Researcher: The target is the TNase-like domain of the probable endonuclease C19F8.04c from Schizosaccharomyces pombe: KTMFGYVTRVGDGDNFRFYHTPGGRLLGWHWLRKVPCSRSDLSNETISVRLAGIDAPESAHFGKQEQPYALEAKEFLHNKLYHKSVRIIPLKIDRYARLVAGVQYYPIPHFFWKKDIGPQMIRKGLAVVYEGSDGVFCPTKKECLLALEIVAKKKKLSLWSQ

The binder is a nanobody, starting as: EVQLLESGGGEVQPGGSLRLSCAASGFTVRSHYMSWYRQAPGKQREWVSEILFNGEILYAESVKGRFTISRDNAKNTLYLQMSSLRAEDTAVYYCAKEPDNFKYEDLLHWGQGTLVTVKP

Predicted structure:
């Protein structure tokens, strides 16, 4: 049970706004509809998606400093997802009304090959494996994410370079 | 706390130019989606331009080619260079920080605005 949609805005390195596109990218959906325009026009028609299984550094907000590598994590997610079609695997709704989901993107445009975005962020040291008891892990299992995290630590990448 | 302070408005003749500035505090302009909006008397507030944190720039069709958005990350300041001004550009111009914290109720933040009047 998956959803296909369009990423309209990236929040932090682990969340984004998602415009659901019935019919998917195979039908050239975004060419049949005009590129979404202003932020205000889309705010009521998008949903907040949170990446399952990972935790990215947070940008500065209300009295708190930006965490190290928050901008780099946000840039990575933005470069992969912004204004592109993605497939998500909904898992649950969290207490902030965000859809916690596995997120897959298409590295080759107009091709069926897809990759899970979570492992890519872990591999680069731009996110850590989620440790809360309420964690959900799909499509990449926790054990696989932990293995990737160990490699990123050994290479002292990004978050692990400190 | 987020604060945005617009300046640089004033009166100008048609075809003239003005440069608007927006001094930001409480957050880093470099890390956020930043926009200019405007509101003409009796009209709804409308989006004018946006600069994304990665430097990508967007313009409303009505101002494309005439307005230039930019930022100075060292001064934490957003700019709007307006040229070839027309009477329909008369409005209060607002600098805005777009919401980017979807965990909390993060709202669009904008300042008090700066008035631009293009005389007939």
């Amino acid at each position: 049970k998956t959803m296909f949609g369009y990423v309209t805005r990236v929040g932090d390195g682990d969340n984004f706004r998602f415009y659901h596109t019935p019919g998917g990218r195979l039908l050239g959906w975004h060419w049949l509809r005009k590129v979404p325009c202003s932020r205000s026009d889309l705010s009521n028609e998008t949903i907040s998606v949170r990446l399952a299984g990972i935790d990215a550094p947070e940008s500065a907000h209300f009295g708190k400093q930006e965490q190290p590598y928050a901008l780099e994590a946000k840039e990575f997610l933005h470069n992969k997802l912004y204004h592109k079609s993605v497939r998500i695997i909904p898992l649950k709704i969290d207490r902030y009304a965000r859809l916690v989901a596995g997120v897959q993107y298409y590295p080759i445009p107009h091709f069926f090959w897809k990759k899970d975005i979570g492992p890519q962020m872990i591999r680069k040291g731009l996110a850590v494996v989620y440790e809360g008891s309420d964690g959900v892990f799909c499509p990449t299992k926790k054990e696989c994410l932990l293995a990737l995290e160990i490699v990123a630590k050994k290479k002292k990448l990004s978050l692990w370079s400190q | 706390e987020v604060q945005l302070l617009e300046s640089g408005g004033g009166e100008v003749q048609p075809g003239g130019s003005l440069r608007l500035s927006c001094a930001a505090s409480g957050f880093t302009v470099r890390s956020h989606y930043m926009s200019w909006y405007r509101q003409a008397p009796g009209k709804q507030r409308e989006w004018v331009s946006e600069i994304l944190f990665n430097g990508e720039i967007l313009y409303a069709e009505s101002v494309k080619g005439r307005f230039t958005i930019s930022r100075d990350n060292a001064k934490n300041t957003l700019y709007l260079q307006m040229s070839s001004l027309r009477a329909e550009d008369t409005a209060v111009y607002y600098c805005a920080k777009e919401p980017d914290n979807f965990k909390y109720e993060d709202l669009l933040h904008w300042g008090q605005g700066t008035l631009v009047t293009v005389k007939p």

What is the site like?

Modeller: It spans target strands bearing Arg9, Val10, Gly11 and Asp12, a helical face with Leu71, Lys74, Glu75 and His78, and loops including Arg39, Ala60, Glu66, Tyr82 and Tyr96. Every structure and effect on binding here is computed rather than measured. Numbering runs sequentially along each chain, without an antibody scheme.

Researcher: What do the nanobody substitutions p.Phe53Glu and p.Glu56Phe do in CDR2?

Modeller: The starting design has no reliable placement on the target, so its contacts are unknown. This candidate comes out behind it in the prediction. Its placement is also uncertain, leaving no structural explanation.

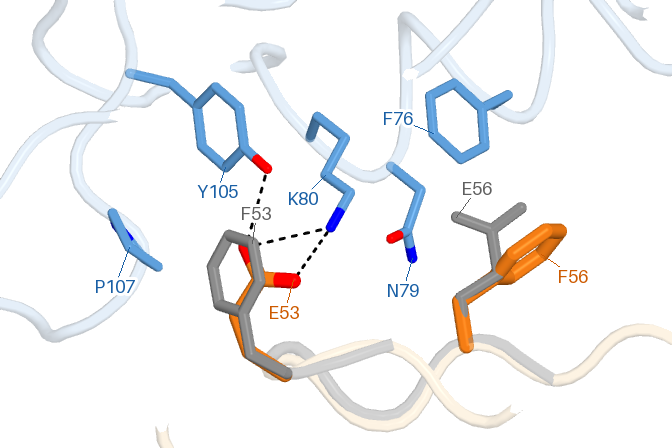
Binder p.Phe53Glu and p.Glu56Phe near target Phe76, Asn79 and Lys80, with the old binder overlaid on the new pose, old side chains gray, new ones orange and target residues blue. Here and below, any dashes link polar atoms that lie close in one sampled model; only those that persist from model to model count as bonds in the text.

Researcher: And p.Tyr33Leu in CDR1 with p.Lys103Val in CDR3?

Modeller: That pair falls behind the start. It removes an aromatic ring and a positive charge, but without a dependable pose I cannot say which matters.

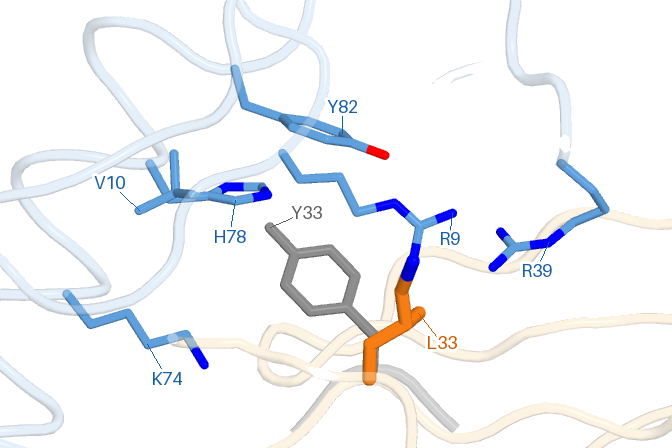
Binder p.Tyr33Leu with target Arg9, Val10 and His78.

Researcher: What about adding a hydroxyl in CDR3, with p.Phe102Tyr?

Modeller: The prediction puts it about level with the start, and the pose stays unresolved. Phenylalanine is retained.

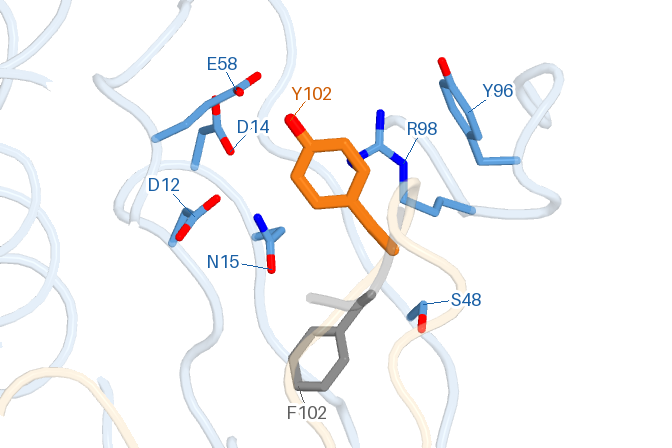
Binder p.Phe102Tyr with target Asp12, Asn15 and Ser48.

Researcher: And reversing a charge in that loop, with p.Asp100Arg?

Modeller: It comes out behind, with no trustworthy contacts to explain why.

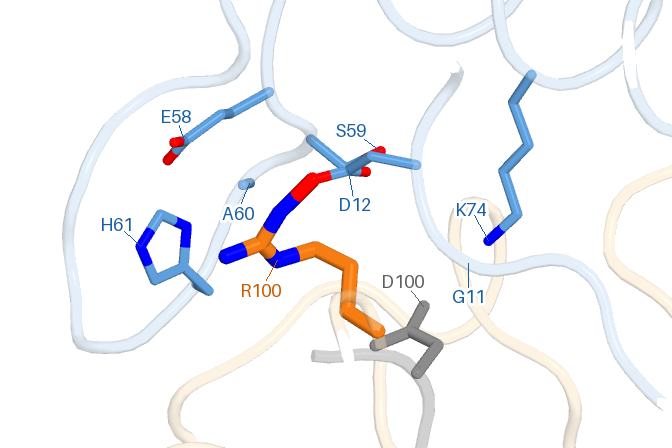
Binder p.Asp100Arg with target Gly11, Asp12 and Lys74.

Researcher: How does p.Phe53Lys fare with p.Glu98Gln in CDR3?

Modeller: The candidate trails the start in the prediction. Its docking is uncertain, and the two effects cannot be separated.

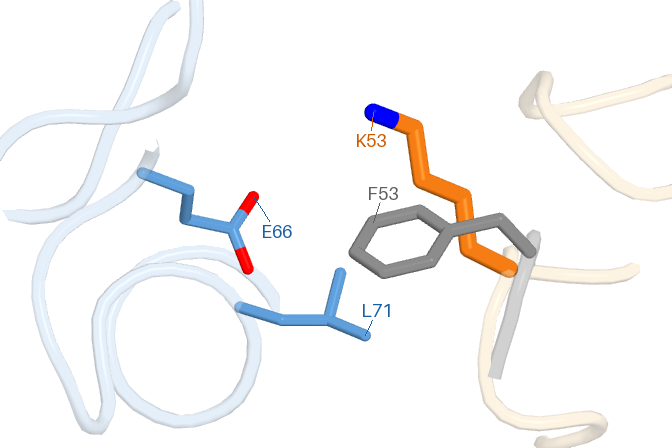
Binder p.Phe53Lys near target Glu66 and Leu71, with the old binder overlaid on the new pose.

Researcher: What does a larger ring do, in p.Phe102Trp?

Modeller: It comes out roughly even, still without a convincing pose. The starting design remains the current lead.

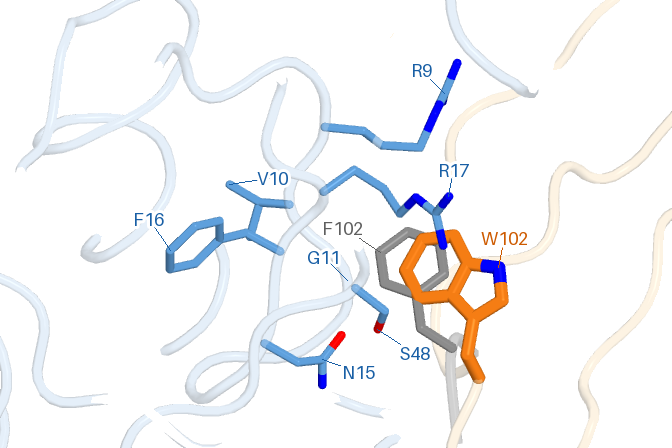
Binder p.Phe102Trp with target Arg9, Phe16 and Arg17.

Researcher: What about p.Pro99Asp and p.Asp100Gly, neighbours in CDR3?

Modeller: They come out ahead in the prediction, and both enter the current lead. A credible pose appears, with binder Asp99 against target His61 and binder Gly100 hydrogen-bonded to target Asp12, backbone to backbone. Removing proline and adding glycine may free the loop to fit, though this candidate cannot divide the credit.

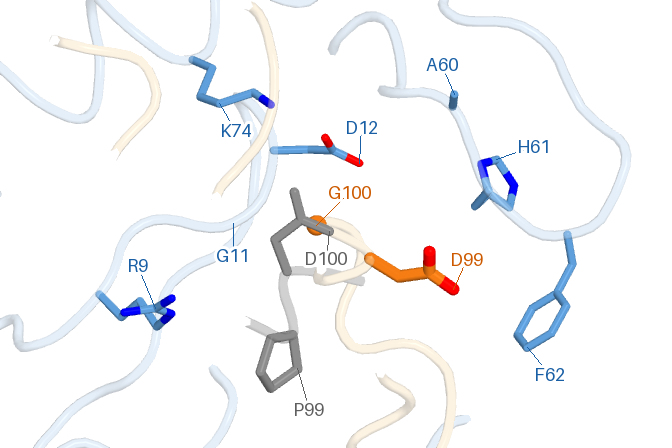
Binder p.Pro99Asp and p.Asp100Gly with target Asp12 and His61.

Researcher: And p.Glu50Gln in CDR2 with p.Glu98Thr?

Modeller: Both glutamates form salt bridges with target Arg9, and binder Glu98 also pairs with target Arg39. The candidate lands far behind. The pose becomes unreliable, plausibly because neutral side chains cannot balance those arginines.

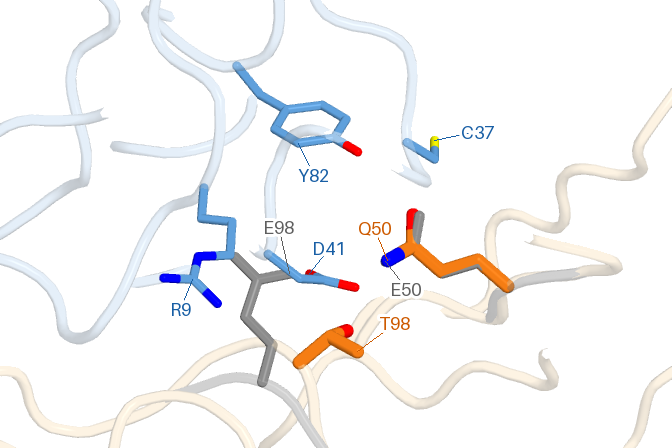
Binder p.Glu50Gln and p.Glu98Thr near target Arg9 and Tyr82, with the old binder overlaid on the new pose.

Researcher: What happens with p.Arg30Ile in CDR1?

Modeller: The arginine makes a salt bridge with Glu75 on the target helix. Replacing it puts the candidate behind. Isoleucine finds no lasting partner, and new contacts elsewhere apparently fail to make up for the lost charge pair.

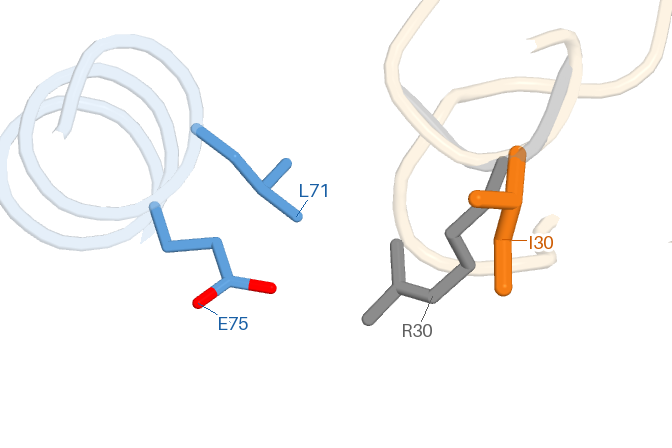
Binder p.Arg30Ile with target Leu71 and Glu75.

Researcher: And p.Tyr33Val?

Modeller: The tyrosine lies against target Arg9 and Val10 and hydrogen-bonds to the latter's backbone. Valine comes out slightly behind. It only grazes Arg9, probably being too short, and has no hydroxyl. Added contacts elsewhere, including packing around target Arg39, may cushion the loss.

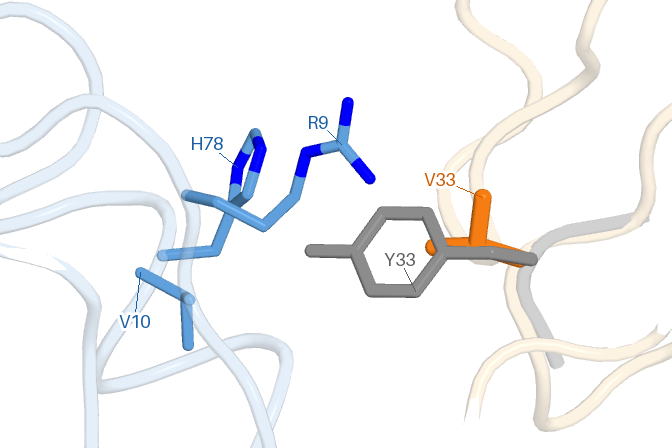
Binder p.Tyr33Val with target Arg9, Val10 and His78.

Researcher: How about p.Ser31Asp in CDR1 with p.Lys103His?

Modeller: The serine hydrogen-bonds to target Glu66 and, through its backbone, to target Lys74, while the binder's lysine rests against target Tyr96. The prediction places this pair far behind, with no dependable pose. Repulsion between aspartate and Glu66 is a possible cause, but the histidine could contribute.

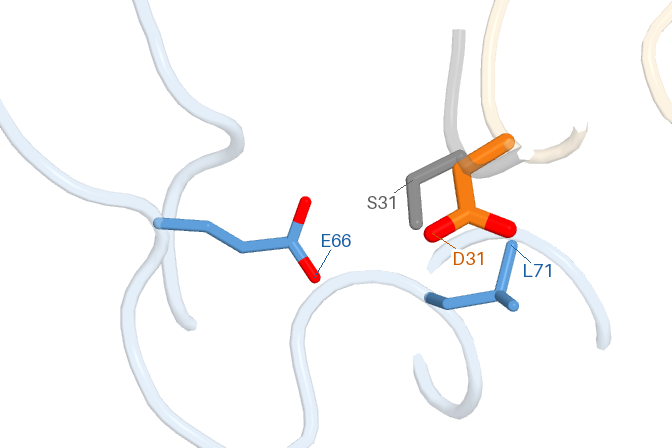
Binder p.Ser31Asp with target Glu66 and Leu71.

Researcher: What do p.Leu52Trp and p.Leu58Asn do in CDR2?

Modeller: Binder Leu52 just brushes target His78 and Tyr82, and binder Leu58 has no consistent contact. This candidate comes out far ahead and becomes the current lead. Tryptophan packs against both target rings, while asparagine stays unengaged. Binder Lys103 and Tyr104 also gain packing against target Arg98 and Phe62, respectively. The broad indole plausibly covers a surface that leucine hardly reaches, although neither substitution appears alone.

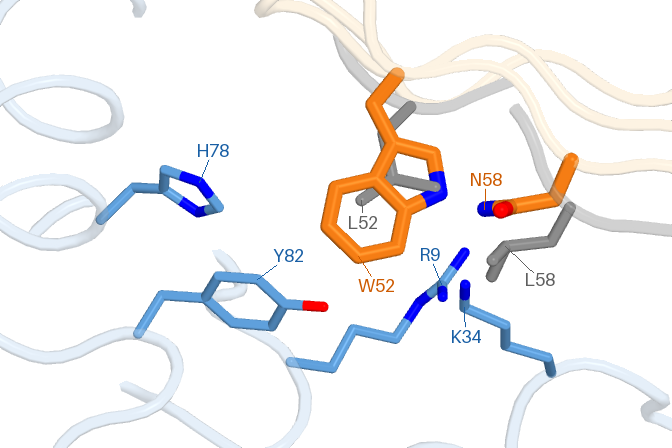
Binder p.Leu52Trp and p.Leu58Asn with target His78 and Tyr82.

Researcher: And p.Glu50Asn with p.Leu108Trp in CDR3?

Modeller: The glutamate pairs with target Arg9, and the leucine skims target Arg39. Together the substitutions fall far behind. Both new residues merely graze Arg39, and CDR1 loses contacts, including its salt bridge to target Glu75. Losing the acid is a likely cause, though the added bulk may matter too.

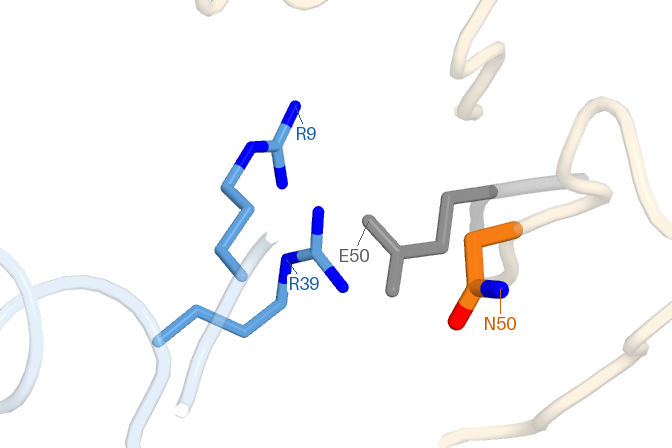
Binder p.Glu50Asn with target Arg9 and Arg39.

Researcher: What if p.Gly100Asp restores the original residue?

Modeller: The glycine's backbone hydrogen-bonds to target Asp12 and Asn15. The reversal comes out behind in the prediction. Aspartate keeps the Asp12 bond, meets target Gly11 and forms a salt bridge with target Lys74, but the Asn15 bond goes, as do contacts from binder Ser31 and His32. Glycine therefore seems useful in itself, perhaps letting CDR3 and CDR1 settle together.

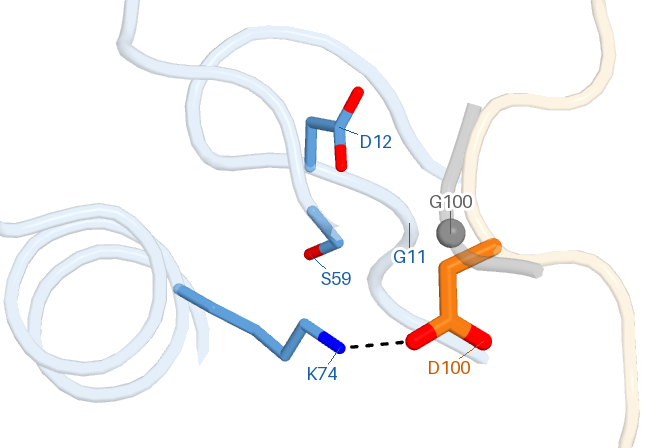
Binder p.Gly100Asp with target Gly11, Asp12 and Lys74.

Researcher: How does p.Tyr104Ile fare in CDR3?

Modeller: The tyrosine sits against target Phe62 and Tyr96. Isoleucine edges slightly ahead and joins the current lead. It packs against target Ala97 instead, while binder Asp99 loses its contact with target His61. A smaller hydrophobic group may fit more easily, but the contacts do not clearly explain the gain.

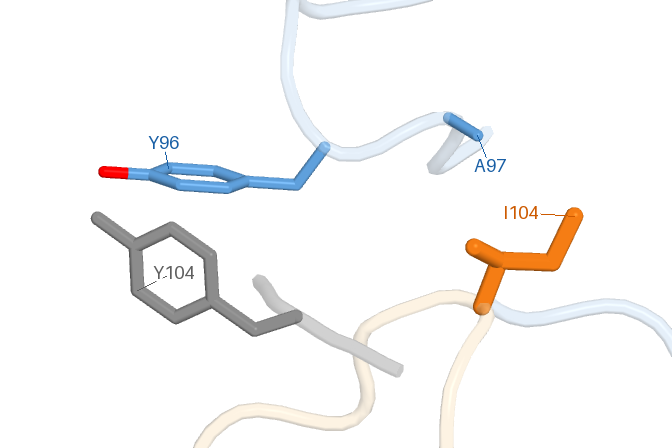
Binder p.Tyr104Ile near target Tyr96 and Ala97, with the old binder overlaid on the new pose.

Researcher: What about p.Thr28Asn in CDR1 with p.Trp52Leu?

Modeller: The threonine hardly reaches target Glu66, while the tryptophan covers target His78 and Tyr82. This candidate drops far behind. Asparagine has no stable contact, leucine retains only Tyr82, and binder Ser31 and His32 lose contacts. That again suggests a large ring suits position 52, though a second substitution again clouds the comparison.

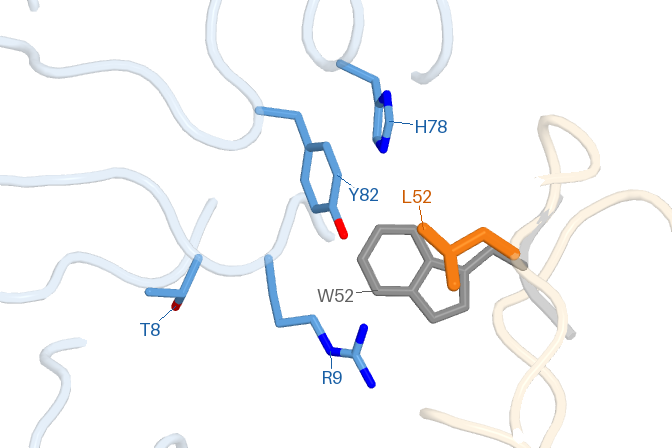
Binder p.Trp52Leu with target His78 and Tyr82.

Researcher: And p.Glu98Asp?

Modeller: The glutamate bridges target Arg9 and Arg39. Aspartate comes out far behind in the prediction. Both salt bridges survive, but despite some new packing elsewhere, binder Gly100 loses its bond to target Asp12, and binder Phe102 loses target Val10 and Gly11. With one methylene fewer, the acid may pull CDR3 out of position to reach the arginines.

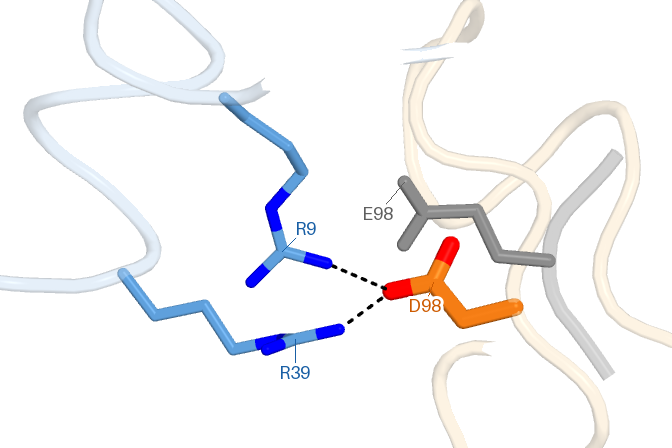
Binder p.Glu98Asp with target Arg9 and Arg39.

Researcher: What do p.Phe27Leu and p.Tyr33Thr do in CDR1?

Modeller: The phenylalanine lightly touches target Ala60, and the tyrosine engages target Arg9 and Val10. The pair ends up far behind, without a reliable pose. Losing tyrosine's packing and hydrogen bond may contribute, but valine there costs little in an earlier design, so threonine's polarity or a change in loop support at position 27 could also matter.

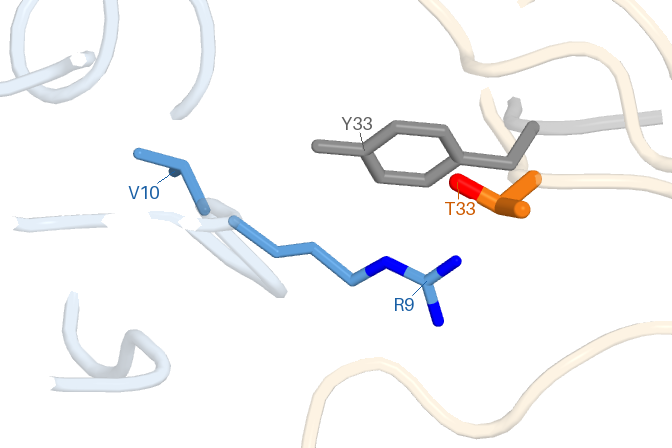
Binder p.Tyr33Thr with target Arg9 and Val10.

Researcher: And p.Ser31Leu with p.Lys103His?

Modeller: In the current lead, the serine bonds to target Glu66 and Lys74 and touches target Leu71, while the binder's lysine meets target Tyr96. The prediction leaves this candidate far behind. Leucine keeps the Leu71 and Lys74 contacts but trades the Glu66 hydrogen bond for packing. Histidine adds a bond to the Tyr96 backbone and packing against target Arg98. Meanwhile, binder Arg30, His32 and Tyr37 lose polar contacts. Leucine may displace CDR1, but both candidates altering position 31 also carry this histidine, so the cause stays open.

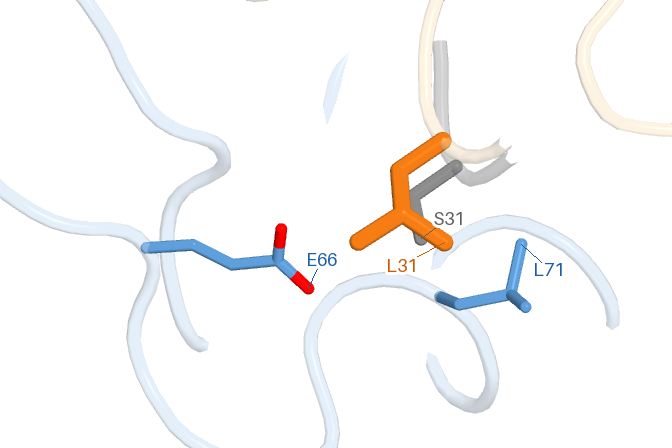
Binder p.Ser31Leu with target Glu66 and Leu71.

Researcher: Which design is best overall?

Modeller: The one carrying p.Leu52Trp, p.Leu58Asn, p.Pro99Asp, p.Asp100Gly and p.Tyr104Ile: EVQLLESGGGEVQPGGSLRLSCAASGFTVRSHYMSWYRQAPGKQREWVSEIWFNGEINYAESVKGRFTISRDNAKNTLYLQMSSLRAEDTAVYYCAKEDGNFKIEDLLHWGQGTLVTVKP

It comes out far ahead of the start in the prediction, with moderate confidence in its modelled interface.

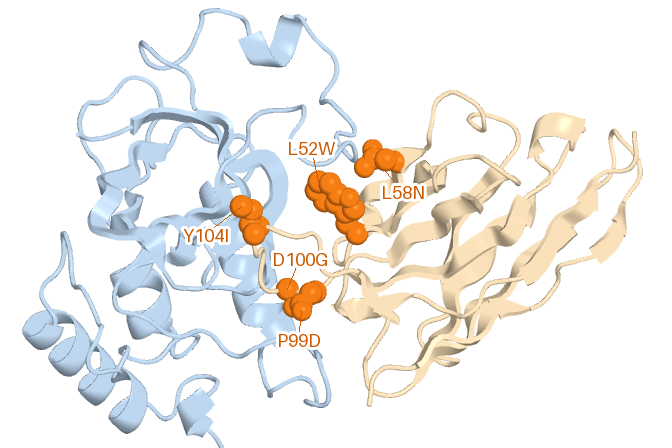
The whole final complex, with the target pale blue, the binder pale orange and side chains that differ from the start as orange spheres.

Researcher: What does this target want from a binder?

Modeller: The predictions favor glutamates at binder positions 50 and 98, facing target Arg9 and Arg39, and at 98 an acid of the same charge but shorter reach does not suffice. They favor glycine at 100, bonding through its backbone to target Asp12 and Asn15. Nearby, binder Phe102 lies across the target strands, though larger rings there score about level in the starting design. Isoleucine at 104 has a slight edge over tyrosine.

Around the target helix, the favored design uses aromatics: binder Trp52 against target His78 and Tyr82, and binder Phe53 along target Leu71, Lys74, Glu75 and His78. In CDR1, it has arginine at 30 for target Glu75, a small hydrogen-bonding serine at 31 for target Glu66, and tyrosine at 33 for target Arg9 and Val10. The evidence for positions 31, 50, 52 and 53 rests on modelled contacts and paired substitutions, so it is less direct.

The predictions argue against neutralizing the glutamates, shortening the one at 98, restoring aspartate at 100 or shrinking the ring at 52. They also tend to disfavor new local contacts that come at the cost of the hydrogen bonds and salt bridges seating CDR1 and CDR3.